Mutating a nanobody against a Bet v I/Major latex protein domain

The target was a Bet v I/Major latex protein domain-containing protein from rosids: MALSGASNYKAETVEAEVEIKSNSGKLFKLISNQHHDVPKASSDNVHDVAVHEGDWETSGSVKLWKYTLDGNVETLKEKVEIDEANKLVSLTALEGSHVLEKYKSCKIIFQVTPKSEGGLVKITLGYQRLNENDPPPHKYLRFLVNVIQDIDAHLLKE

The starting binder was a nanobody (VHH): QVQLVESGGGMVQPGGSLRLSCAASGFSFRYYDMSWVRRAPGKGPEWVSTINYKGDSTSYAESVEGRFTISRDNAKNTLYLQMNSLKPEDTALYYCAKEGITFDPNEFDYWGQGTQVTVSS

A model of the two together, with the target as the first chain:
């Protein structure tokens, strides 16, 4: 259903696509409802994940992440929403040390598309700048690409 | 189960005021941006107003700016729309809508049943 007038606020996006060799279903499960395994899979980048509200598996749960981005240890509280039918997971920033200093909103969408071997992960990072002179969050997008690549490598070592 | 229940509609003369409420349950209301959407007779749905989850950022359709005020009470899981200086053009069924999972502002996850606002002399 299309709404008239719905574009009164703008979110900008940056995107990347990551080819994966591991089982796309297993990768989707890890990045949607097995977040407790992410620090094991990408230990140089992600250090801890804790459930703040809800649980590991329920869409709408809130999780607290601790990670290193561009040499800085950061924390970020995110709402996690899951669309299993479309293999889509969304993480919406709620509170954090550095991300919300530059962006009044920041949301990550991962969408996994299976292929005959492996799959494709599309990463979309949507944001609204606090200051129009701040750059797009390319460093954060690159970090997310690295995490997905680490998860893929982790799953291949099975 | 997500439920959104609108109330507070009614019949009012031009220039009058109404306050709409939307009671939310089945999700953690305080973490979701919320919107009001209306459907006038013979027309498709029209976005009216949005408030962010913290309640500190609001936006309005040009047709209602300055006359309508969106607000929320996260402790009561309730969304509000104060409508002042009502015009016949504001006659519509008013819906409360929960933000969707994607970036598309046209795709809300859930809608209420609506509350009718009728502005006539």

The site spanned a face of the target's strands and its N-terminal segment. The nanobody's CDR1 and CDR2 lay around target Glu53, Lys79 and Leu94. CDR3 reached across target Leu88, Lys107 and Ile109, and joined the framework in holding the stretch around target Leu3. Residues are numbered sequentially along each chain, not by an antibody scheme.

Every structure and binding outcome here was predicted by computer, not measured. Each mutant was built on and compared with the best design so far, called the reference.

With p.Phe103Ile/p.Asn106Phe in CDR3, predicted binding was stronger. Ile103 kept the old ring's contacts with target Lys107, Ile109, Thr124 and Gly126. Asn106 had hydrogen bonded to the backbone of target Leu3, whereas Phe106 rested against target Leu3, Ala6 and Tyr9. Covering that largely nonpolar patch may have outweighed the lost bond, though either mutation could have contributed. This mutant became the reference.

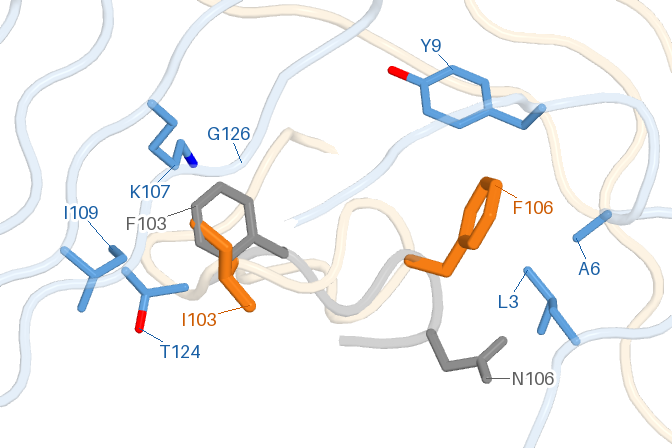
The p.Phe103Ile/p.Asn106Phe mutations, with old side chains in gray, new ones in orange, and target residues including Leu3, Tyr9 and Ile109 in blue. The close-ups each come from a single predicted structure, whose polar contacts are dashed; only those that persist from model to model count as bonds in the text.

The pair p.Lys54Trp/p.Phe106Val was expected to reduce affinity sharply. In the reference, CDR2's Lys54 only grazed target Leu94, while Phe106 covered the N-terminal patch. The mutant could not be placed reliably, so its contacts were unknown. Added bulk at 54 and a lost ring at 106 were both possible causes.

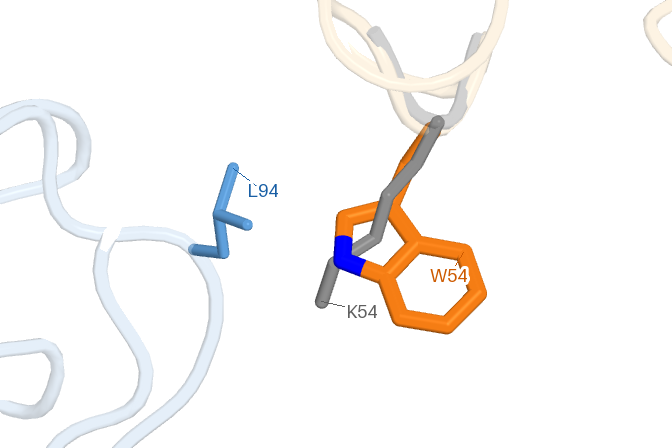
The p.Lys54Trp mutation beside target Leu94, with the mutant overlaid on the reference pose.

In CDR3, p.Pro105Arg/p.Glu107Ser was predicted to be harmful. Arg105 kept proline's contact with target Tyr9 and added a hydrogen bond to its backbone, while binder position 107 had no lasting partner before or after. Elsewhere, binder Lys98 gained a salt bridge to target Glu81, but binder Thr50 and Ala61 lost touch with the N-terminal segment. These mixed changes did not explain the result; proline's rigidity may have supported the loop.

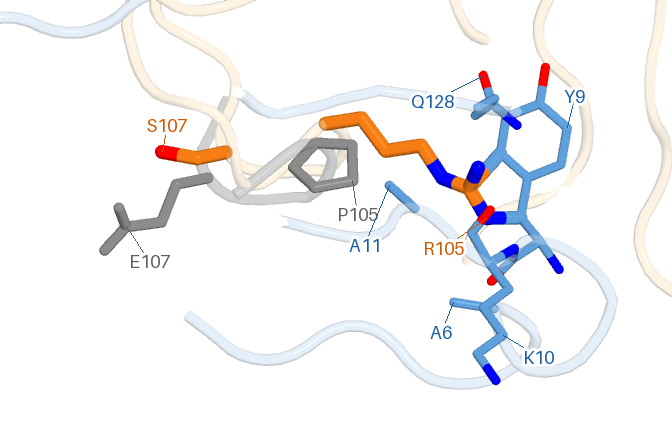
The p.Pro105Arg/p.Glu107Ser mutations near target Ala6, Tyr9, Lys10, Ala11 and Gln128.

The single CDR3 mutation p.Thr102Gly was expected to help. The backbone hydrogen bond from this position to target Lys107 survived, and framework Pro45 picked up a contact with target Met1. Glycine can adopt backbone shapes that threonine cannot, which perhaps let the loop settle with less strain. Gly102 was carried into the new reference.

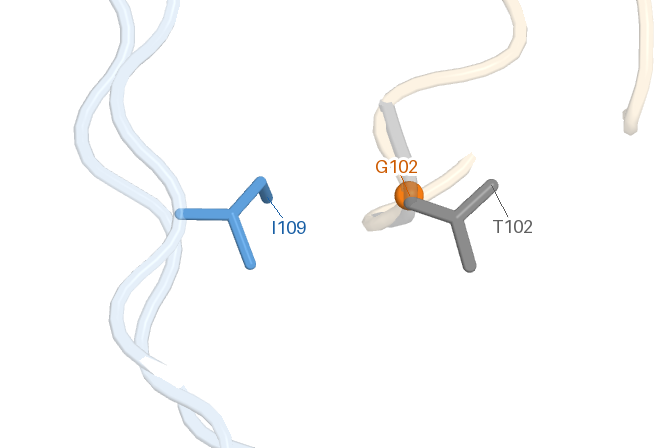
The p.Thr102Gly mutation next to target Ile109.

Predicted binding was much weaker with p.Ile101Leu/p.Gly102Thr. Binder Ile101 had nestled among target Glu81, Ile82, Leu88 and Ser90, with a backbone hydrogen bond to Ser90, but the mutant had no dependable binding arrangement. Because Thr102 simply restored the previous reference, which had docked, the evidence pointed to Leu101. The site probably distinguished between the branching patterns of these equally sized side chains.

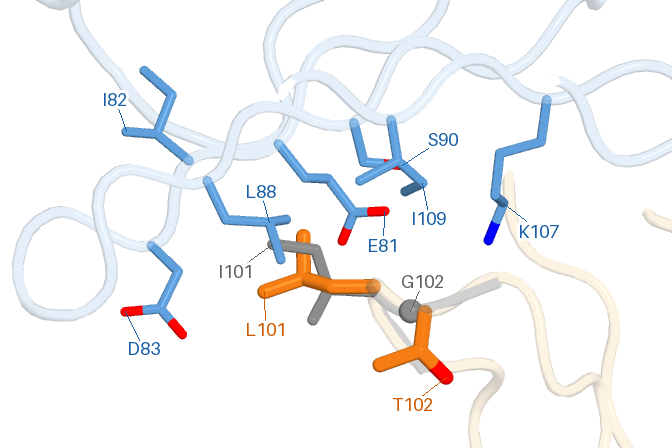
The p.Ile101Leu/p.Gly102Thr mutations among target residues including Glu81, Leu88, Ser90 and Lys107.

The CDR3 combination p.Glu99Asp/p.Ile103Gln was expected to hurt badly. Glu99 had formed salt bridges with target Lys79 and Lys107, and Ile103 had lain against the patch around target Ile109. No trustworthy complex emerged for the mutant. The shorter aspartate may have struggled to reach the lysines, or polar glutamine may have suited that patch poorly.

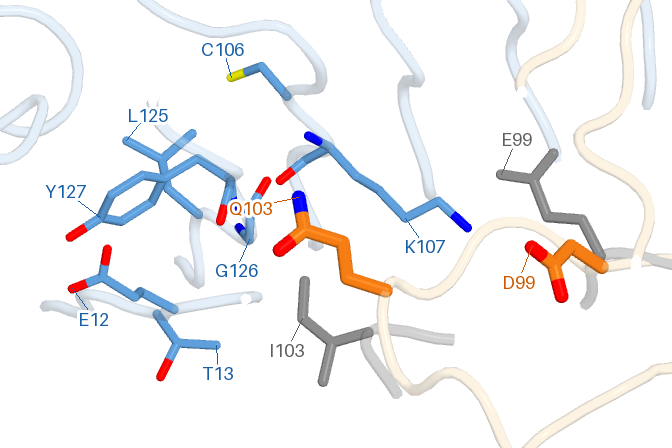
The p.Glu99Asp/p.Ile103Gln mutant superimposed on the reference pose, with target residues including Thr13, Lys107 and Gly126.

For p.Thr50Arg/p.Phe106Trp, the prediction was a large loss of affinity. CDR2's Thr50 and CDR3's Phe106 had both touched target Tyr9. The nanobody now sat differently, and neither replacement held a consistent contact with the target. Enlarging both neighbors of that tyrosine may have overcrowded the area.

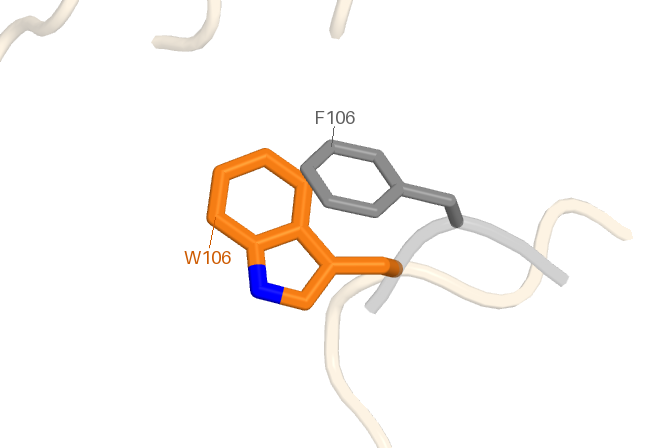
The p.Phe106Trp mutation with the old binder laid onto the new pose, where no target residue was near enough to draw.

Introducing p.Tyr32Glu/p.Phe108Ile made predicted binding weaker. Tyr32 in CDR1 had leaned on target Lys79 and Glu81 and hydrogen bonded to the latter. Glu32 formed a salt bridge with that lysine but brought a negative charge close to the glutamate, a likely cost. In CDR3, Ile108 replaced the ring's packing against target Leu3 with a hydrogen bond between backbones. The whole binder also shifted, making the effects harder to separate.

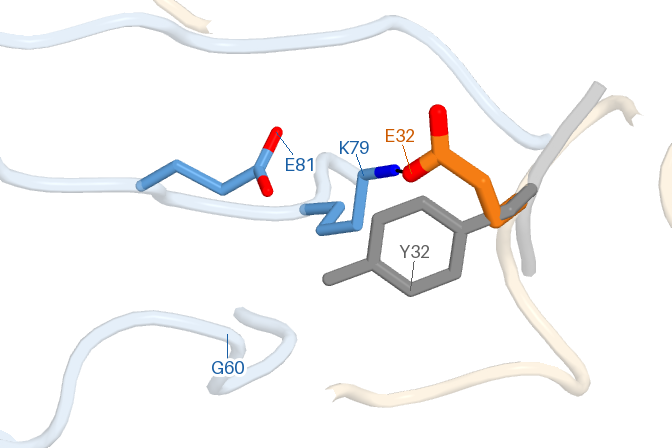
The p.Tyr32Glu mutation with target Gly60, Lys79 and Glu81.

The pair p.Ser28Lys/p.Tyr53Phe was expected to enhance affinity. Ser28 in CDR1 had scarcely reached target Glu53, whereas the longer, positive Lys28 formed a salt bridge with it. In CDR2, Phe53 gave up tyrosine's hydrogen bond to the backbone of target Leu94 but stayed against that residue. Binder Ile101 also gained contact with target Asp83. The new charge pair was a plausible source of the gain, although neither mutation was tested alone. Both entered the reference.

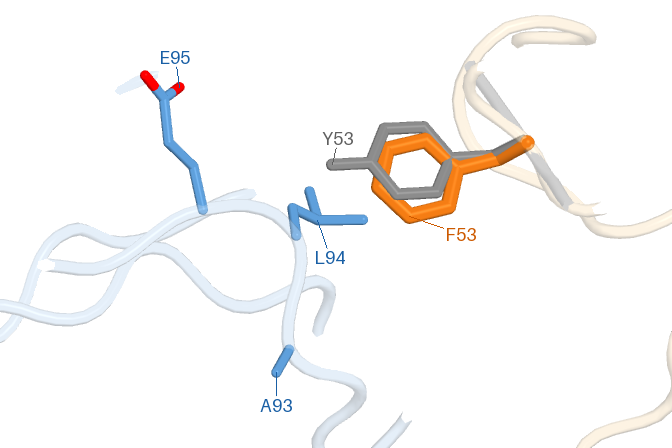
The p.Tyr53Phe mutation beside target Ala93, Leu94 and Glu95.

Together, the CDR3 mutations p.Ile101Val/p.Phe106Thr were predicted to be very harmful. Val101 retained its contact with target Glu81 and its backbone hydrogen bond to target Ser90, but its side chain no longer met target Ile82, Asp83, Leu88 or Ser90. Thr106 still touched target Leu3 and Tyr9 but missed Ala6. Both smaller residues seemed to leave their sites underfilled.

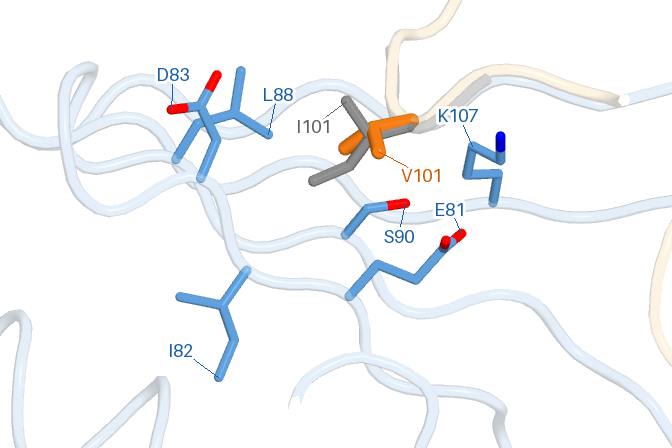
The p.Ile101Val mutation with target Glu81, Ile82, Asp83, Leu88, Ser90 and Lys107.

With p.Tyr31His/p.Gly102Leu, predicted binding was far weaker. In CDR1, His31 preserved the contacts with target Lys79 and Leu94 but lost tyrosine's hydrogen bond to target Glu53 and its packing against target Glu53 and Val62. Leu102 kept the backbone bond to target Lys107 and reached target Leu88, while framework Pro45 lost a hydrogen bond to target Ser4. Histidine's shorter reach or a less adaptable CDR3 could have been responsible.

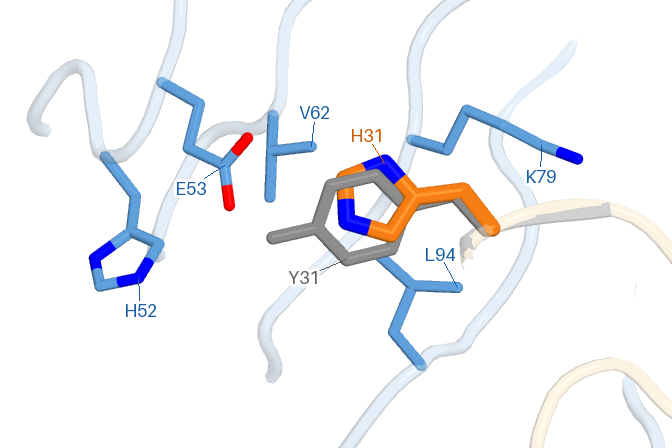
The p.Tyr31His mutation among target His52, Glu53, Val62, Lys79 and Leu94.

The mutant p.Gly100Arg/p.Gly102Ala was expected to reduce affinity greatly. Both CDR3 glycines had used their backbones to hydrogen bond with target Lys107, and without them the nanobody found no convincing placement. Side chains here may have crowded the interface or distorted the loop.

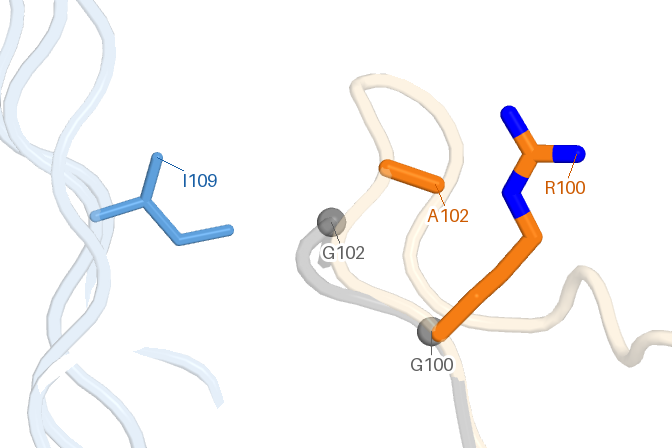
The p.Gly100Arg/p.Gly102Ala mutations near target Ile109.

Combining p.Tyr32Ala/p.Ile101Val was predicted to hurt severely. Ala32 merely brushed target Lys79 and lost tyrosine's packing and hydrogen bond with target Glu81. Val101 again fell short of target Ile82, Asp83 and Leu88. That repeated loss suggested a need for isoleucine, although valine was never tried by itself.

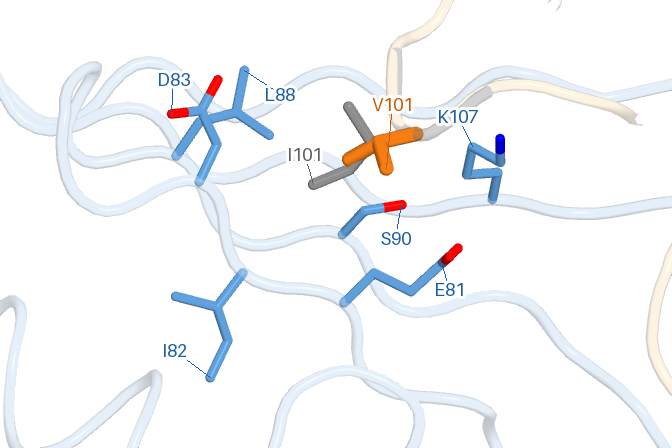
The p.Ile101Val mutation and nearby target residues, including Glu81, Ile82, Leu88 and Ser90.

In CDR2, p.Phe53Trp was predicted to be harmless, with binding about unchanged. The larger ring kept contact with target Leu94 and extended to Glu95, while binder Ile101 lost touch with target Asp83. The position seemed to have spare room but no net reward for filling it, and the reference kept Phe53.

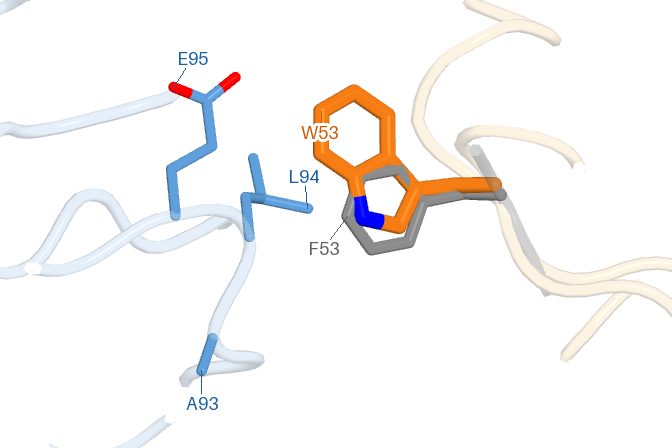
The p.Phe53Trp mutation alongside target Ala93, Leu94 and Glu95.

Predicted binding was weaker for p.Thr50Ala/p.Phe106His. Ala50 still touched target Tyr9, and His106 retained phenylalanine's partners, target Leu3, Ala6 and Tyr9, while adding a hydrogen bond to that tyrosine's backbone. Binder Ile101 lost its contact with target Asp83. The contacts explained little, but burying the more polar histidine may have cost more than its hydrogen bond returned.

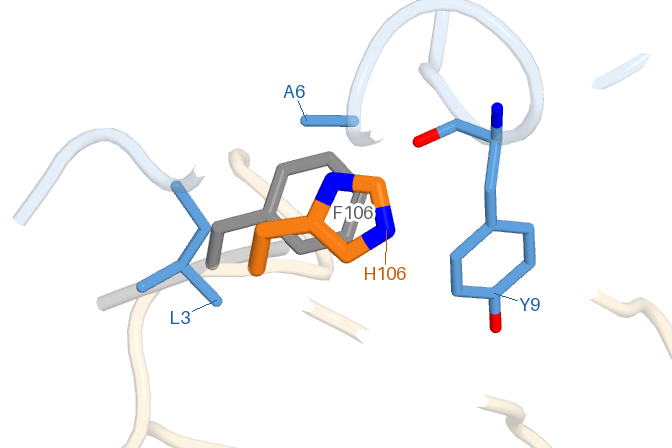
The p.Phe106His mutation with target Leu3, Ala6 and Tyr9.

On its own, p.Ile103Leu in CDR3 was expected to hurt. Like isoleucine, Leu103 lay against target Ile109, Thr124 and Gly126. It also touched target Lys107, to which binder Ile101 gained a backbone hydrogen bond. These additions did not account for the decline, which might have reflected a subtler difference in fit or loop shape.

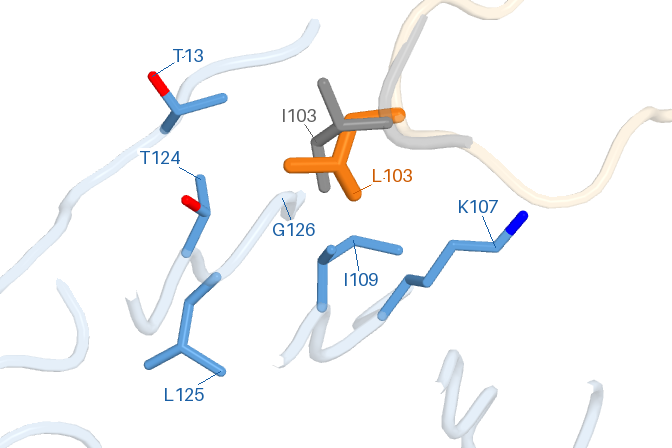
The p.Ile103Leu mutation among target residues including Lys107, Ile109, Thr124 and Gly126.

The best design overall carried p.Ser28Lys/p.Tyr53Phe/p.Thr102Gly/p.Phe103Ile/p.Asn106Phe. Its predicted binding was far stronger than that of the starting nanobody, and its interface was modelled with confidence.

Its sequence was: QVQLVESGGGMVQPGGSLRLSCAASGFKFRYYDMSWVRRAPGKGPEWVSTINFKGDSTSYAESVEGRFTISRDNAKNTLYLQMNSLKPEDTALYYCAKEGIGIDPFEFDYWGQGTQVTVSS

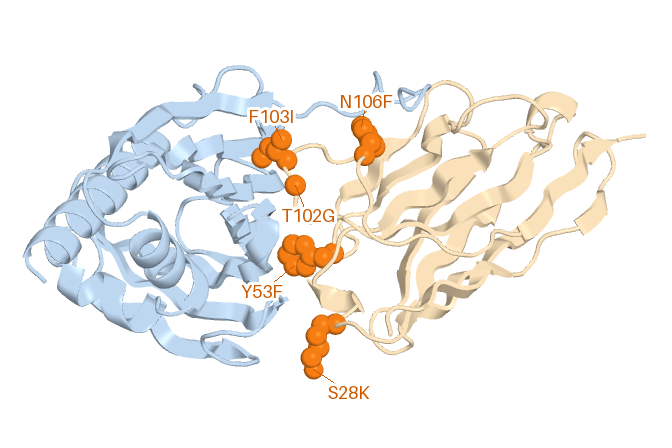
The whole final complex, with the target in pale blue, the binder in pale orange, and side chains that differ from the start as orange spheres.

Against this target, the predictions favored a closely fitted CDR3: isoleucine at 101 beside target Leu88 and Ser90, isoleucine at 103 beside target Ile109, and phenylalanine at 106 against target Leu3, Ala6 and Tyr9. Glycines at 100 and 102 offered their backbones to target Lys107, and binder Glu99 paired with target Lys79 and Lys107. In CDR1, the favored design had tyrosines at 31 and 32, which combined packing with hydrogen bonding, and positive residues at 28 and 30 facing target Glu53. Binder Pro45, Trp47 and Phe108 held the N-terminal segment, and binder position 53 accepted either phenylalanine or tryptophan.

The predictions argued against leucine at binder positions 101 and 103. More tentatively, since these mutations came in pairs, they disfavored shortening 31, 99 or 101, adding side chains at 100 or 102, replacing Thr50 or Pro105, putting alanine or an acid at 32, and making 106 smaller, larger or more polar. Matching the target's shape and charge appeared to matter more than simply adding contacts.